# Questions on a Minibinder for General Stress Protein 69

The target is General stress protein 69 from Vibrionaceae, possibly one domain of it.

Target sequence: MKLSLGTVQFGLDYGVTNSGGQVERSVVEEMLDLAPNLGINSLDTAIAYGNSESVLGQFDLKAFKVTSKIPSLAGAKSSINQMTKQSLERLNIDHLYGMMLHDENDAFASNWRNLLELKSLKEEGLVSKIGVSFYDSQSALSVIEAGLVDLIQIPANLFDSRFEIAGVLDAAEKNGVEIHVRSLFLQGLLLAKPQDRPEKFCHFSDFSKYDDFCAKSRFSRLELALSYLIEKSQIECGVVGCTNVEQLEQIASAYNNMTKLDELDFPNFTSSNEDLLNPSKW

Starting binder sequence: MTFEEVIDILAKRFGLKDPEEVYKEMKEAYEKYGASEELFKEFVKILNKRGVISEAAISIIYRFWEELKQ

Modelled complex:
């Protein structure tokens, strides 16, 4: 299935509202044992996710393709190579599936220097794919056209088609670039019922069409949110975050329910409102 | 990089609000925890309370924290 397990919650107390804290080690073990049985064989992590890599490294990761991220390089004293070797040590693995620049601005260092340093990791046998995590679609197009990346991570969901509208999905497919999507649930806003949505989001009229459709639909909000991922053949996987095995099972079950359907004719829920689509503006 | 500089970057790129309050909270956290792993987690909490949850913002605050260790 086209799902990757996000891991920020393993190393940080992450979320808009969360009184539960960082996920406990015993729960992480249960989730990692269950995920391959559900068909989830991909982990999305980063050096900057607190101790997430070290937590993961306590467990057998052989069933997983592991992707990590190099933090901002502004003023960094360690090389990309040194940081990658330290990630491999923390993760207790010999090889990463992917390593990405976590800050897209680092991709534009003079003469593509940082991307070329990432590319050398492949030659050394440390990483299978190298890439960049993006927030700007024009930056993504430029990097894809440079021909130096194997992988990109972009935000995309039922409301957020900015990268698709800009032509990034088509450009990646044309250039053999693998696509991972993040923010598939828009930080949970696409899953929350109207009465459970935080009050600061109640003024966005973008929800009206979506909420009206959900009220009449036989599909859950989770199933609808996952339909975006299932319908886009250019997308390799969507990164999903959850904090326990029950949520992991619910996500996998909803995914399987939607893959059994022939064609889904849902309304277009695309928003043009940057104040909603970009979590940095909340 | 200084506390003022990283806060300015976060405000301009990620919409971080209340820079004077953020400055105070980050300085208090630094006085309490030093350049520890707990400090980094506290910086992320300070940003999350103000809605700054972007992956790139986490990456930038991680770099600042690493500089404080030096």
């Amino acid at each position: 299935m086209k799902l990757s397990l996000g891991t920020v919650q393993f190393g940080l107390d992450y979320g808009v509202t969360n009184s539960g804290g960082q996920v406990e080690r015993s729960v992480v073990e249960e989730m990692l044992d269950l995920a391959p049985n559900l068909g989830i064989n991909s982990l999305d992590t980063a050096i900057a996710y607190g101790n997430s890599e070290s937590v993961l490294g306590q467990f057998d990761l052989k069933a997983f393709k592991v992707t990590s991220k190099i933090p901002s390089l502004a003023g960094a004293k360690s090389s990309i190579n040194q940081m990658t070797k330290q990630s491999l040590e923390r993760l207790n693995i010999d090889h990463l599936y992917g390593m990405m620049l976590h800050d897209e601005n680092d991709a534009f260092a003079s003469n593509w220097r940082n991307l070329l340093e990432l590319k050398s990791l492949k030659e050394e046998g440390l990483v299978s794919k190298i890439g960049v995590s993006f927030y700007d679609s024009q930056s993504a197009l430029s990097v894809i056209e440079a021909g130096l990346v194997d992988l990109i991570q972009i935000p995309a969901n039922l409301f957020d088609s900015r990268f698709e509208i800009a032509g990034v999905l088509d450009a990646a497919e044309k250039n053999g670039v693998e696509i991972h999507v993040r923010s598939l649930f828009l930080q949970g806003l696409l899953l929350a019922k109207p009465q459970d949505r935080p009050e600061k989001f109640c003024h966005f009229s973008d929800f009206s069409k979506y909420d009206d459709f959900c009220a009449k639909s036989r599909f859950s909000r989770l199933e609808l949110a996952l339909s975006y991922l299932i319908e886009k053949s250019q997308i390799e996987c969507g990164v999903v975050g959850c904090t326990n095995v029950e949520q992991l099972e619910q996500i996998a079950s909803a995914y399987n329910n939607m893959t059994k359907l022939d064609e889904l004719d849902f309304p277009n829920f695309t928003s043009s409102n940057e104040d909603l689509l970009n979590p940095s503006k909340w | 990089m200084t506390f003022e500089e990283v806060i300015d970057i976060l405000a301009k790129r990620f919409g971080l609000k209340d820079p004077e309050e953020v400055y105070k909270e980050m300085k208090e956290a630094y006085e309490k925890y030093g350049a520890s792993e707990e400090l980094f987690k506290e910086f992320v909490k300070i940003l999350n309370k103000r809605g700054v949850i972007s992956e790139a913002a986490i990456s930038i605050i991680y770099r600042f924290w690493e500089e404080l260790k030096q």

All structures here are computed, and each verdict on binding comes from scoring the interfaces in those predicted structures, not from measurement.

1. The starting design is the first running best. What happens when two of its aromatic residues change together, Phe40 on helix 3 and Tyr62 on helix 4, as F40L + Y62Q? Predicted affinity falls sharply, and the starting design stays. Phe40 had packed against target Leu12, Ala48 and Gly50, and Tyr62 against target Ile47, Ala48 and Pro71. With both replaced, the model finds no dependable placement for the binder. Each change removes an aromatic ring from a packing site, which may be the reason, but the step can't divide the blame.

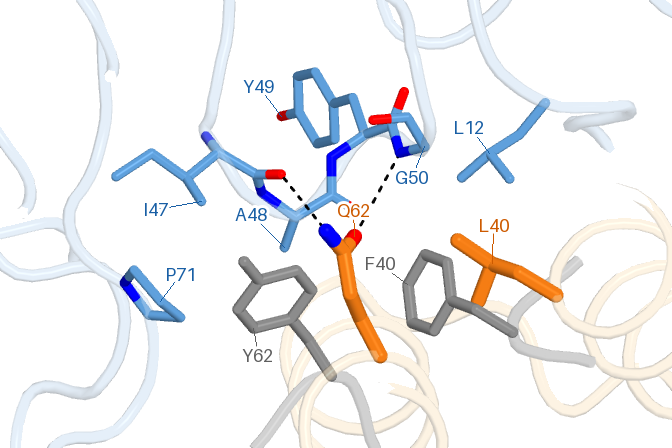
F40L + Y62Q, with the old side chains in gray, the new ones in orange and target residues including Leu12, Ile47, Ala48 and Pro71 in blue. Only one of the repeated predictions is pictured each time, with dashes for its possible hydrogen bonds; some don't hold up in repeat predictions, and the text doesn't count them.

2. Arg13 sits on helix 1 and Ala56 on helix 4. What does R13H + A56S do? Predicted affinity falls, so the running best is unchanged. Arg13 had formed a salt bridge with target Asp103; His13 has only slight contact with target Ser280. Ser56 does pack against target Tyr135, and Lys41 and Asn48 pick up contacts, but Ile53 loses several. Losing the charge pairing at Asp103 is a likely contributor, though the changes are not separated.

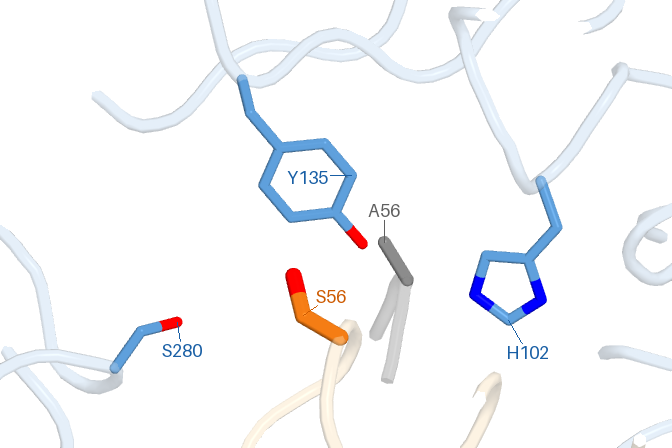
A56S, shown with target His102, Tyr135 and Ser280.

3. Glu55, on helix 4, hydrogen-bonds to target Tyr49 and His102. How does its replacement by a positively charged residue, E55R, fare? Predicted affinity falls, and Glu55 is kept. Arg55 still bonds to Tyr49 and packs around Tyr14, Tyr49 and His102, and its backbone bonds to His102 and Tyr135 remain. The side chain's hydrogen bond to His102 is gone, however. This is a lone change, so the fall belongs to it, and that missing bond is a plausible cause.

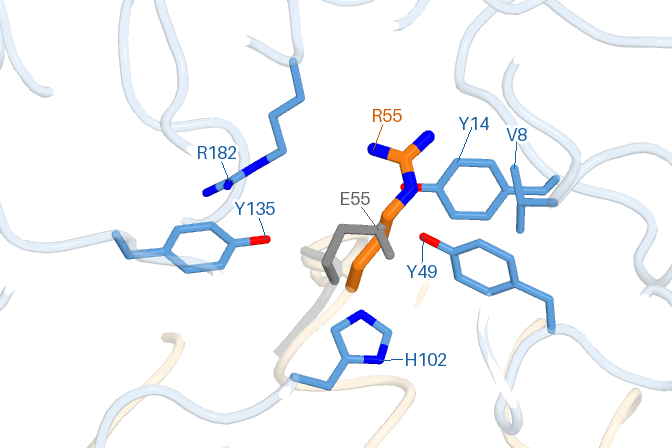
E55R, shown with target residues including Tyr14, Tyr49, His102 and Tyr135.

4. Suppose Phe40 becomes His while Ser54, in the loop before helix 4, becomes Val: F40H + S54V. What follows? There is a sharp fall in predicted affinity, and the change is not carried forward. Ser54 had hydrogen-bonded to target Tyr135, and Phe40 had its packing on Leu12, Ala48 and Gly50. The model again fails to place the binder reliably. His is more polar than Phe, so it may suit that packing site poorly, but Val54 could also contribute.

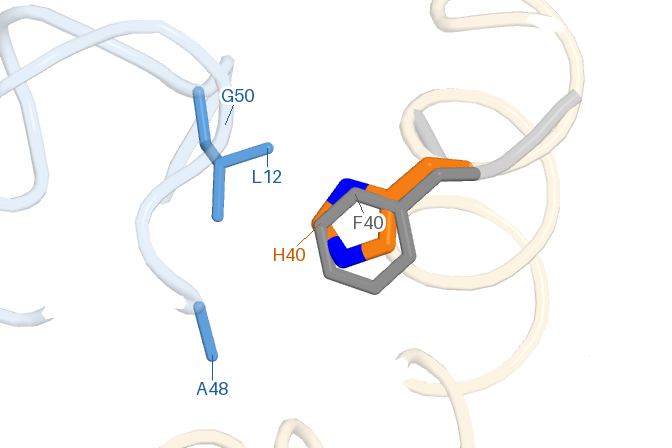
F40H, with the variant laid onto the earlier design's pose, near target Leu12, Ala48 and Gly50.

5. Phe14 on helix 1 packs against target Ser280. Can a smaller, more polar residue serve there, as in F14T? Predicted affinity falls, and Phe14 stays. Thr14 still touches Ser280, but Ile53 loses its backbone hydrogen bond to target Tyr14 and its packing on Gln187 and Pro279. The smaller side chain probably fills the area less well. No other change is involved.

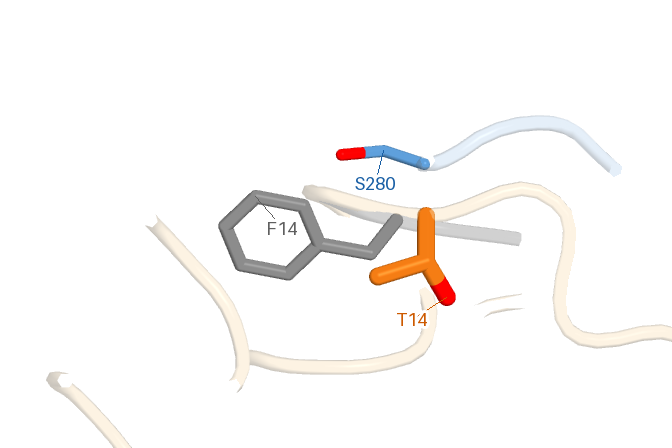
F14T, shown with target Ser280.

6. Two loop residues change next: Gly15, which has slight contact with target Ser280, and Ser54. What does G15P + S54G bring? Again predicted affinity falls, leaving the running best in place. Pro15 gains packing on target Ser280 and Lys281, while Gly54 keeps only a trace of contact with Tyr135. Gly has no hydroxyl to replace the hydrogen bond Ser54 made, which may outweigh the gain, although the pair is not separated.

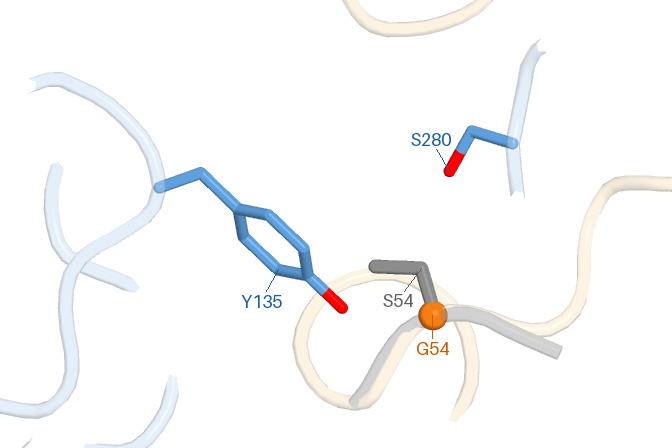
S54G, shown with target Tyr135 and Ser280.

7. Ala56 lies close to target His102 and Tyr135. Does a long, charged side chain help, as in A56R? Predicted affinity falls, and Ala56 is retained. Yet Arg56 gains a salt bridge with target Glu104, packing on Asp103 and Tyr135, and a backbone hydrogen bond to Tyr135. The contacts do not explain this result; they show only that added contacts need not raise predicted affinity.

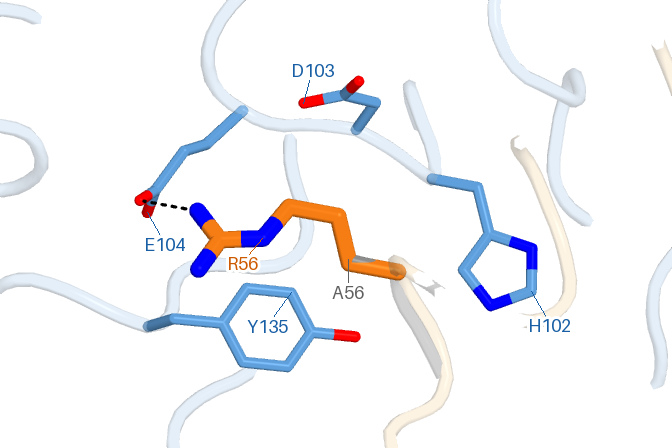
A56R, shown with target His102, Asp103, Glu104 and Tyr135.

8. Ile53, in the loop before helix 4, packs on target Tyr14, Val16, Gln187 and Pro279. What if it becomes aromatic, with I53F? Predicted affinity rises, and this design becomes the running best. Phe53 keeps the backbone hydrogen bond to Tyr14 and packs on Tyr14, Gly15 and Val16, giving up Gln187 and Pro279. A larger aromatic surface beside Tyr14 may suit this patch. As the only change, I53F earns the credit.

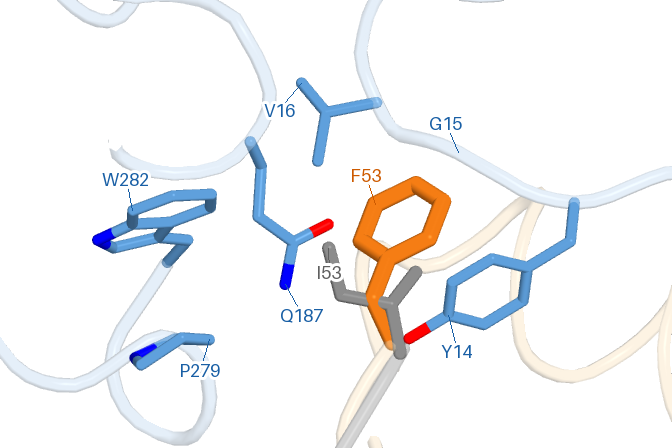
I53F, shown with target residues including Tyr14, Gly15, Val16 and Pro279.

9. On helix 3, Asn48 has only slight contact with target Asp13, Tyr14 and Gly15, and Arg50 has no steady contact. What does N48Q + R50H do? Predicted affinity rises, and both changes are carried forward. Gln48's side chain now hydrogen-bonds to the backbone of Asp13 and Gly15 and packs on Tyr14; His50 still makes no steady contact. Gln is one carbon longer than Asn, which may help it reach. The contacts point to position 48, but the step does not isolate it.

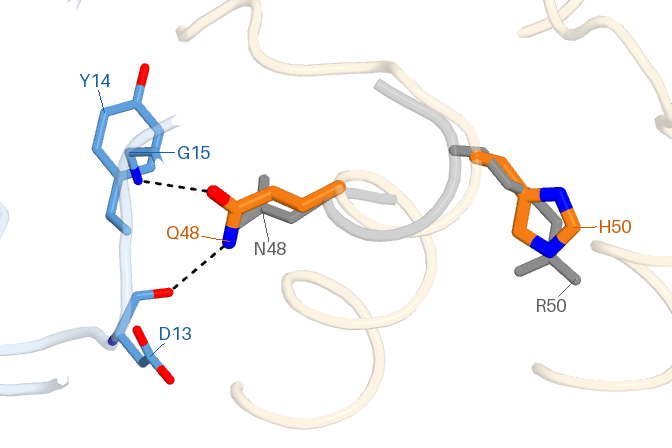
N48Q + R50H, shown with target Asp13, Tyr14 and Gly15.

10. Now Gln48 becomes a hydrophobic residue and Glu55 its uncharged relative: Q48I + E55Q. Which way does the prediction move? Predicted affinity falls, and neither change is kept. Ile48 still packs on target Tyr14 but loses both backbone hydrogen bonds. Gln55 keeps its bond to Tyr49 and loses the one to His102. Fewer polar contacts may explain the fall, with the two shares unknown.

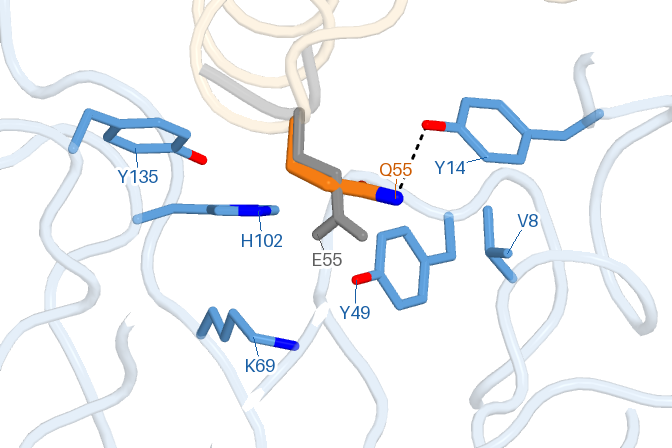
E55Q, shown with target residues including Tyr14, Tyr49, His102 and Tyr135.

11. What does Q48N + F53I + R63N do, restoring two starting residues and shortening Arg63 on helix 4? Predicted affinity falls, so the running best holds. Asn48 has no steady contact, and Ile53 packs only on target Pro279, without Phe53's backbone bond to Tyr14. Asn63 still hydrogen-bonds to the backbone of target Ala74. The weakened contacts around Tyr14 are the likelier reason, though three changes came together.

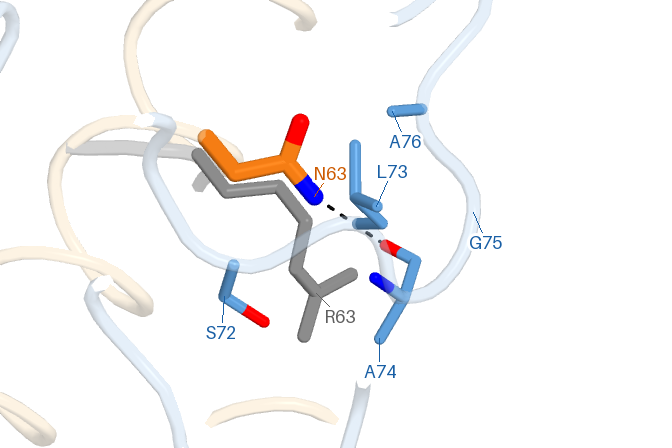
R63N, shown with target residues including Ser72, Leu73, Ala74 and Ala76.

12. Gly15 in its loop and Glu67 near the end of helix 4 both touch the target only lightly. What comes of G15K + E67I? Predicted affinity is essentially unchanged, and the pair is not adopted. Lys15 packs on target Lys281, Ile67 on Gly75, and Gln70 on Lys77. Placing one positive charge beside another at Lys281 may offset any gain, but this is only a possibility.

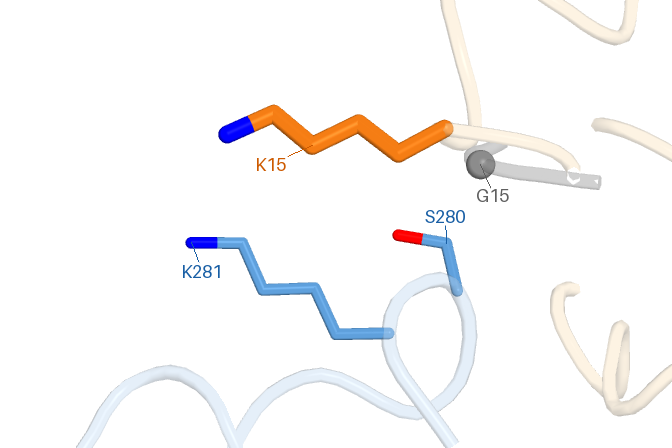
G15K, shown with target Ser280 and Lys281.

13. Glu4 on helix 1 has no steady contact, while Arg63 packs on target Ser72 and Leu73 and hydrogen-bonds to the backbone of Ala74. What does E4K + R63Q + E67N do? Predicted affinity rises, and all three changes enter the running best. Lys4 still makes no steady contact. Gln63 packs on Ser72 and Ala76 but loses the hydrogen bond, while Asn67's side chain gains one to the backbone of Gly75. That new bond may help, but no single change can claim the rise.

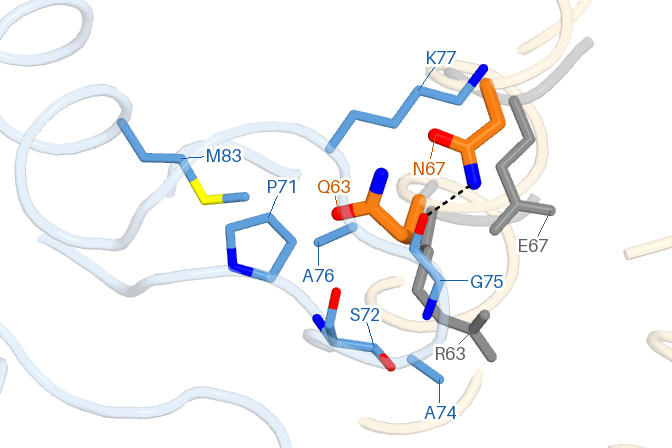
R63Q + E67N, shown with target residues including Ser72, Ala74, Gly75 and Ala76.

14. How does the design respond when two interface side chains shrink but keep their general character, as in F14V + E55D? Predicted affinity falls, and both originals stay. Val14 still packs on target Ser280, and Asp55 keeps its hydrogen bonds to Tyr49 and His102. Phe53 even gains contacts, while Ile60 loses its packing on Ser72. The listed contacts do not clearly account for the fall; smaller side chains may simply fill the space less well.

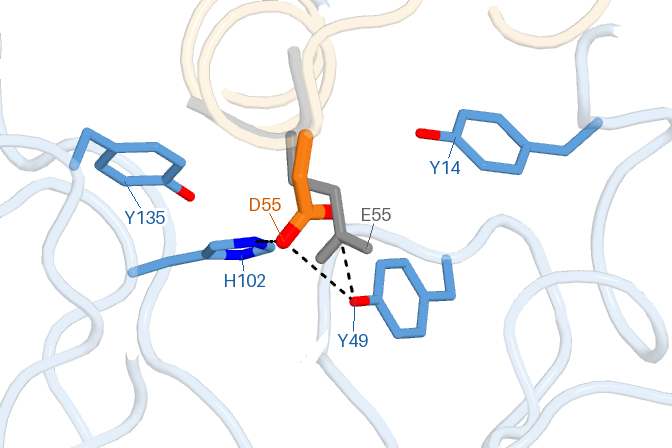
E55D, shown with target Tyr14, Tyr49, His102 and Tyr135.

15. Pro19 on helix 2 and Ser36 in a loop have no steady target contact, and Glu37 on helix 3 only grazes Asn51. What does P19L + S36T + E37D do? Predicted affinity stays about level, and the running best is left as it was. None of the new residues makes a steady contact. That fits positions lying largely outside the interface.

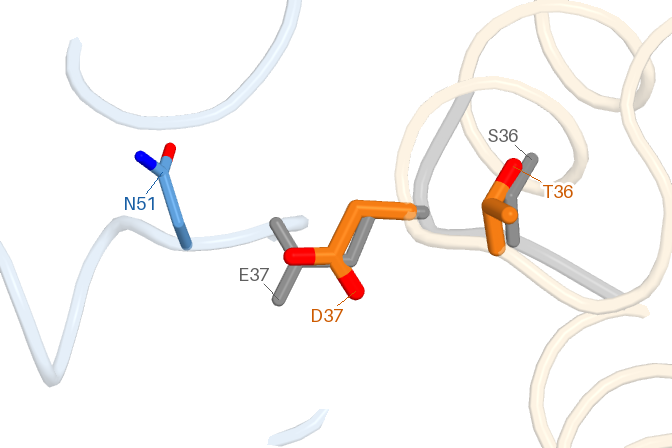
S36T + E37D, shown with target Asn51.

16. Gln48 and Asn67 each hydrogen-bond to the target's backbone. What if both return to their starting identities, Q48N + N67E? Predicted affinity falls, and Gln48 and Asn67 remain. Asn48 retains only slight contact with target Tyr14, and Glu67 only slight contact with Ala74 and Gly75. The lost hydrogen bonds are a reasonable explanation, though the step does not show which matters more.

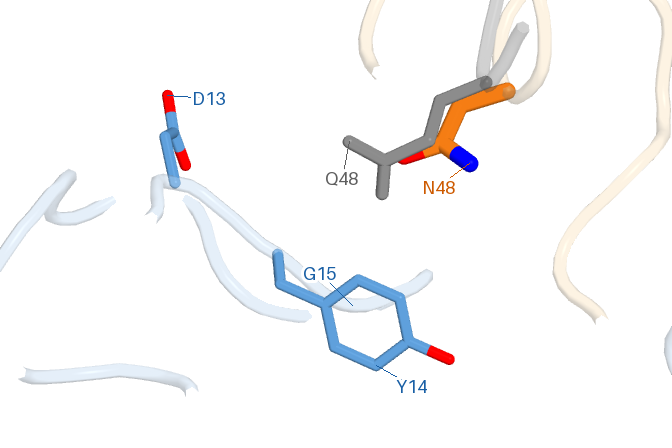
Q48N, shown with target Asp13, Tyr14 and Gly15.

17. Finally, Arg13, Phe14 and Val44, the last of which packs on target Leu12 from helix 3, change together as R13L + F14I + V44A. What is the result? Predicted affinity falls sharply, and none is carried forward. Leu13 cannot form the salt bridge with Asp103, and Ala44 loses the packing on Leu12; Ile14 still touches Ser280. New contacts from Ser54, Glu55 and Ile58 do not make up for this. Losing charge pairing and packing together may be the cause, with the shares unresolved.

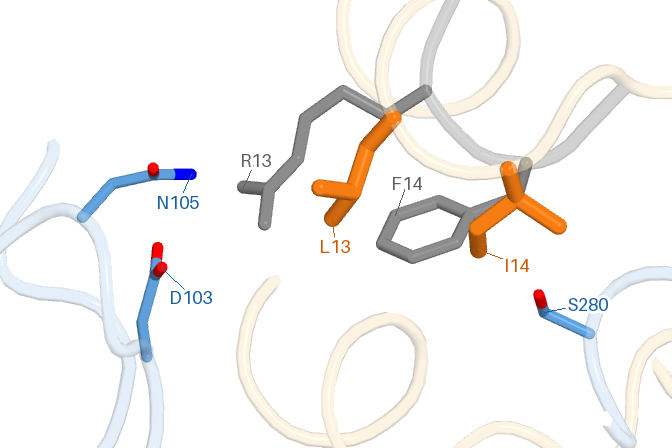
R13L + F14I, shown with target Asp103, Asn105 and Ser280.

The overall best is therefore the design from step 13, carrying E4K, N48Q, R50H, I53F, R63Q and E67N. Its predicted affinity is far higher than the starting design's.

Final binder sequence: MTFKEVIDILAKRFGLKDPEEVYKEMKEAYEKYGASEELFKEFVKILQKHGVFSEAAISIIYQFWENLKQ

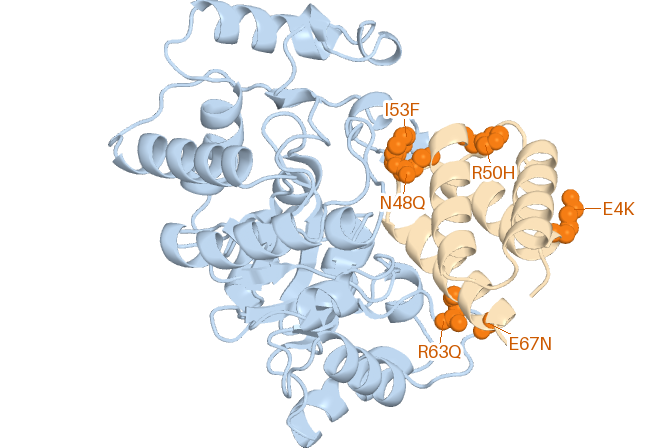
The whole final complex, with the target in pale blue, the binder in pale orange and the side chains that differ from the start as orange spheres.

What does this target want from a binder? The predictions favor large aromatic residues at 40 and 62, packing around target Leu12, Ile47, Ala48 and Pro71, though every replacement there was tested in company. They also favor Phe14 near Ser280: Thr lowered predicted affinity alone, as did Val and Ile in combinations. At 53, Phe beside target Tyr14 is favored over Ile, with direct support from a lone change.

Polar positions look more exacting. Glu55 is favored facing Tyr49 and His102; Arg fared worse alone, and Gln and Asp did so in combinations. Arg13 suits Asp103, while Gln48 and Asn67 suit exposed backbone at Asp13, Gly15 and Gly75, but combined changes leave their individual worth uncertain. So does the evidence for Gln63.

The predictions advise against trimming the aromatic packing, dropping the charge at 13, or putting Arg at 56, whatever contacts it adds. A new contact is a reason to test a change, not proof that it helps.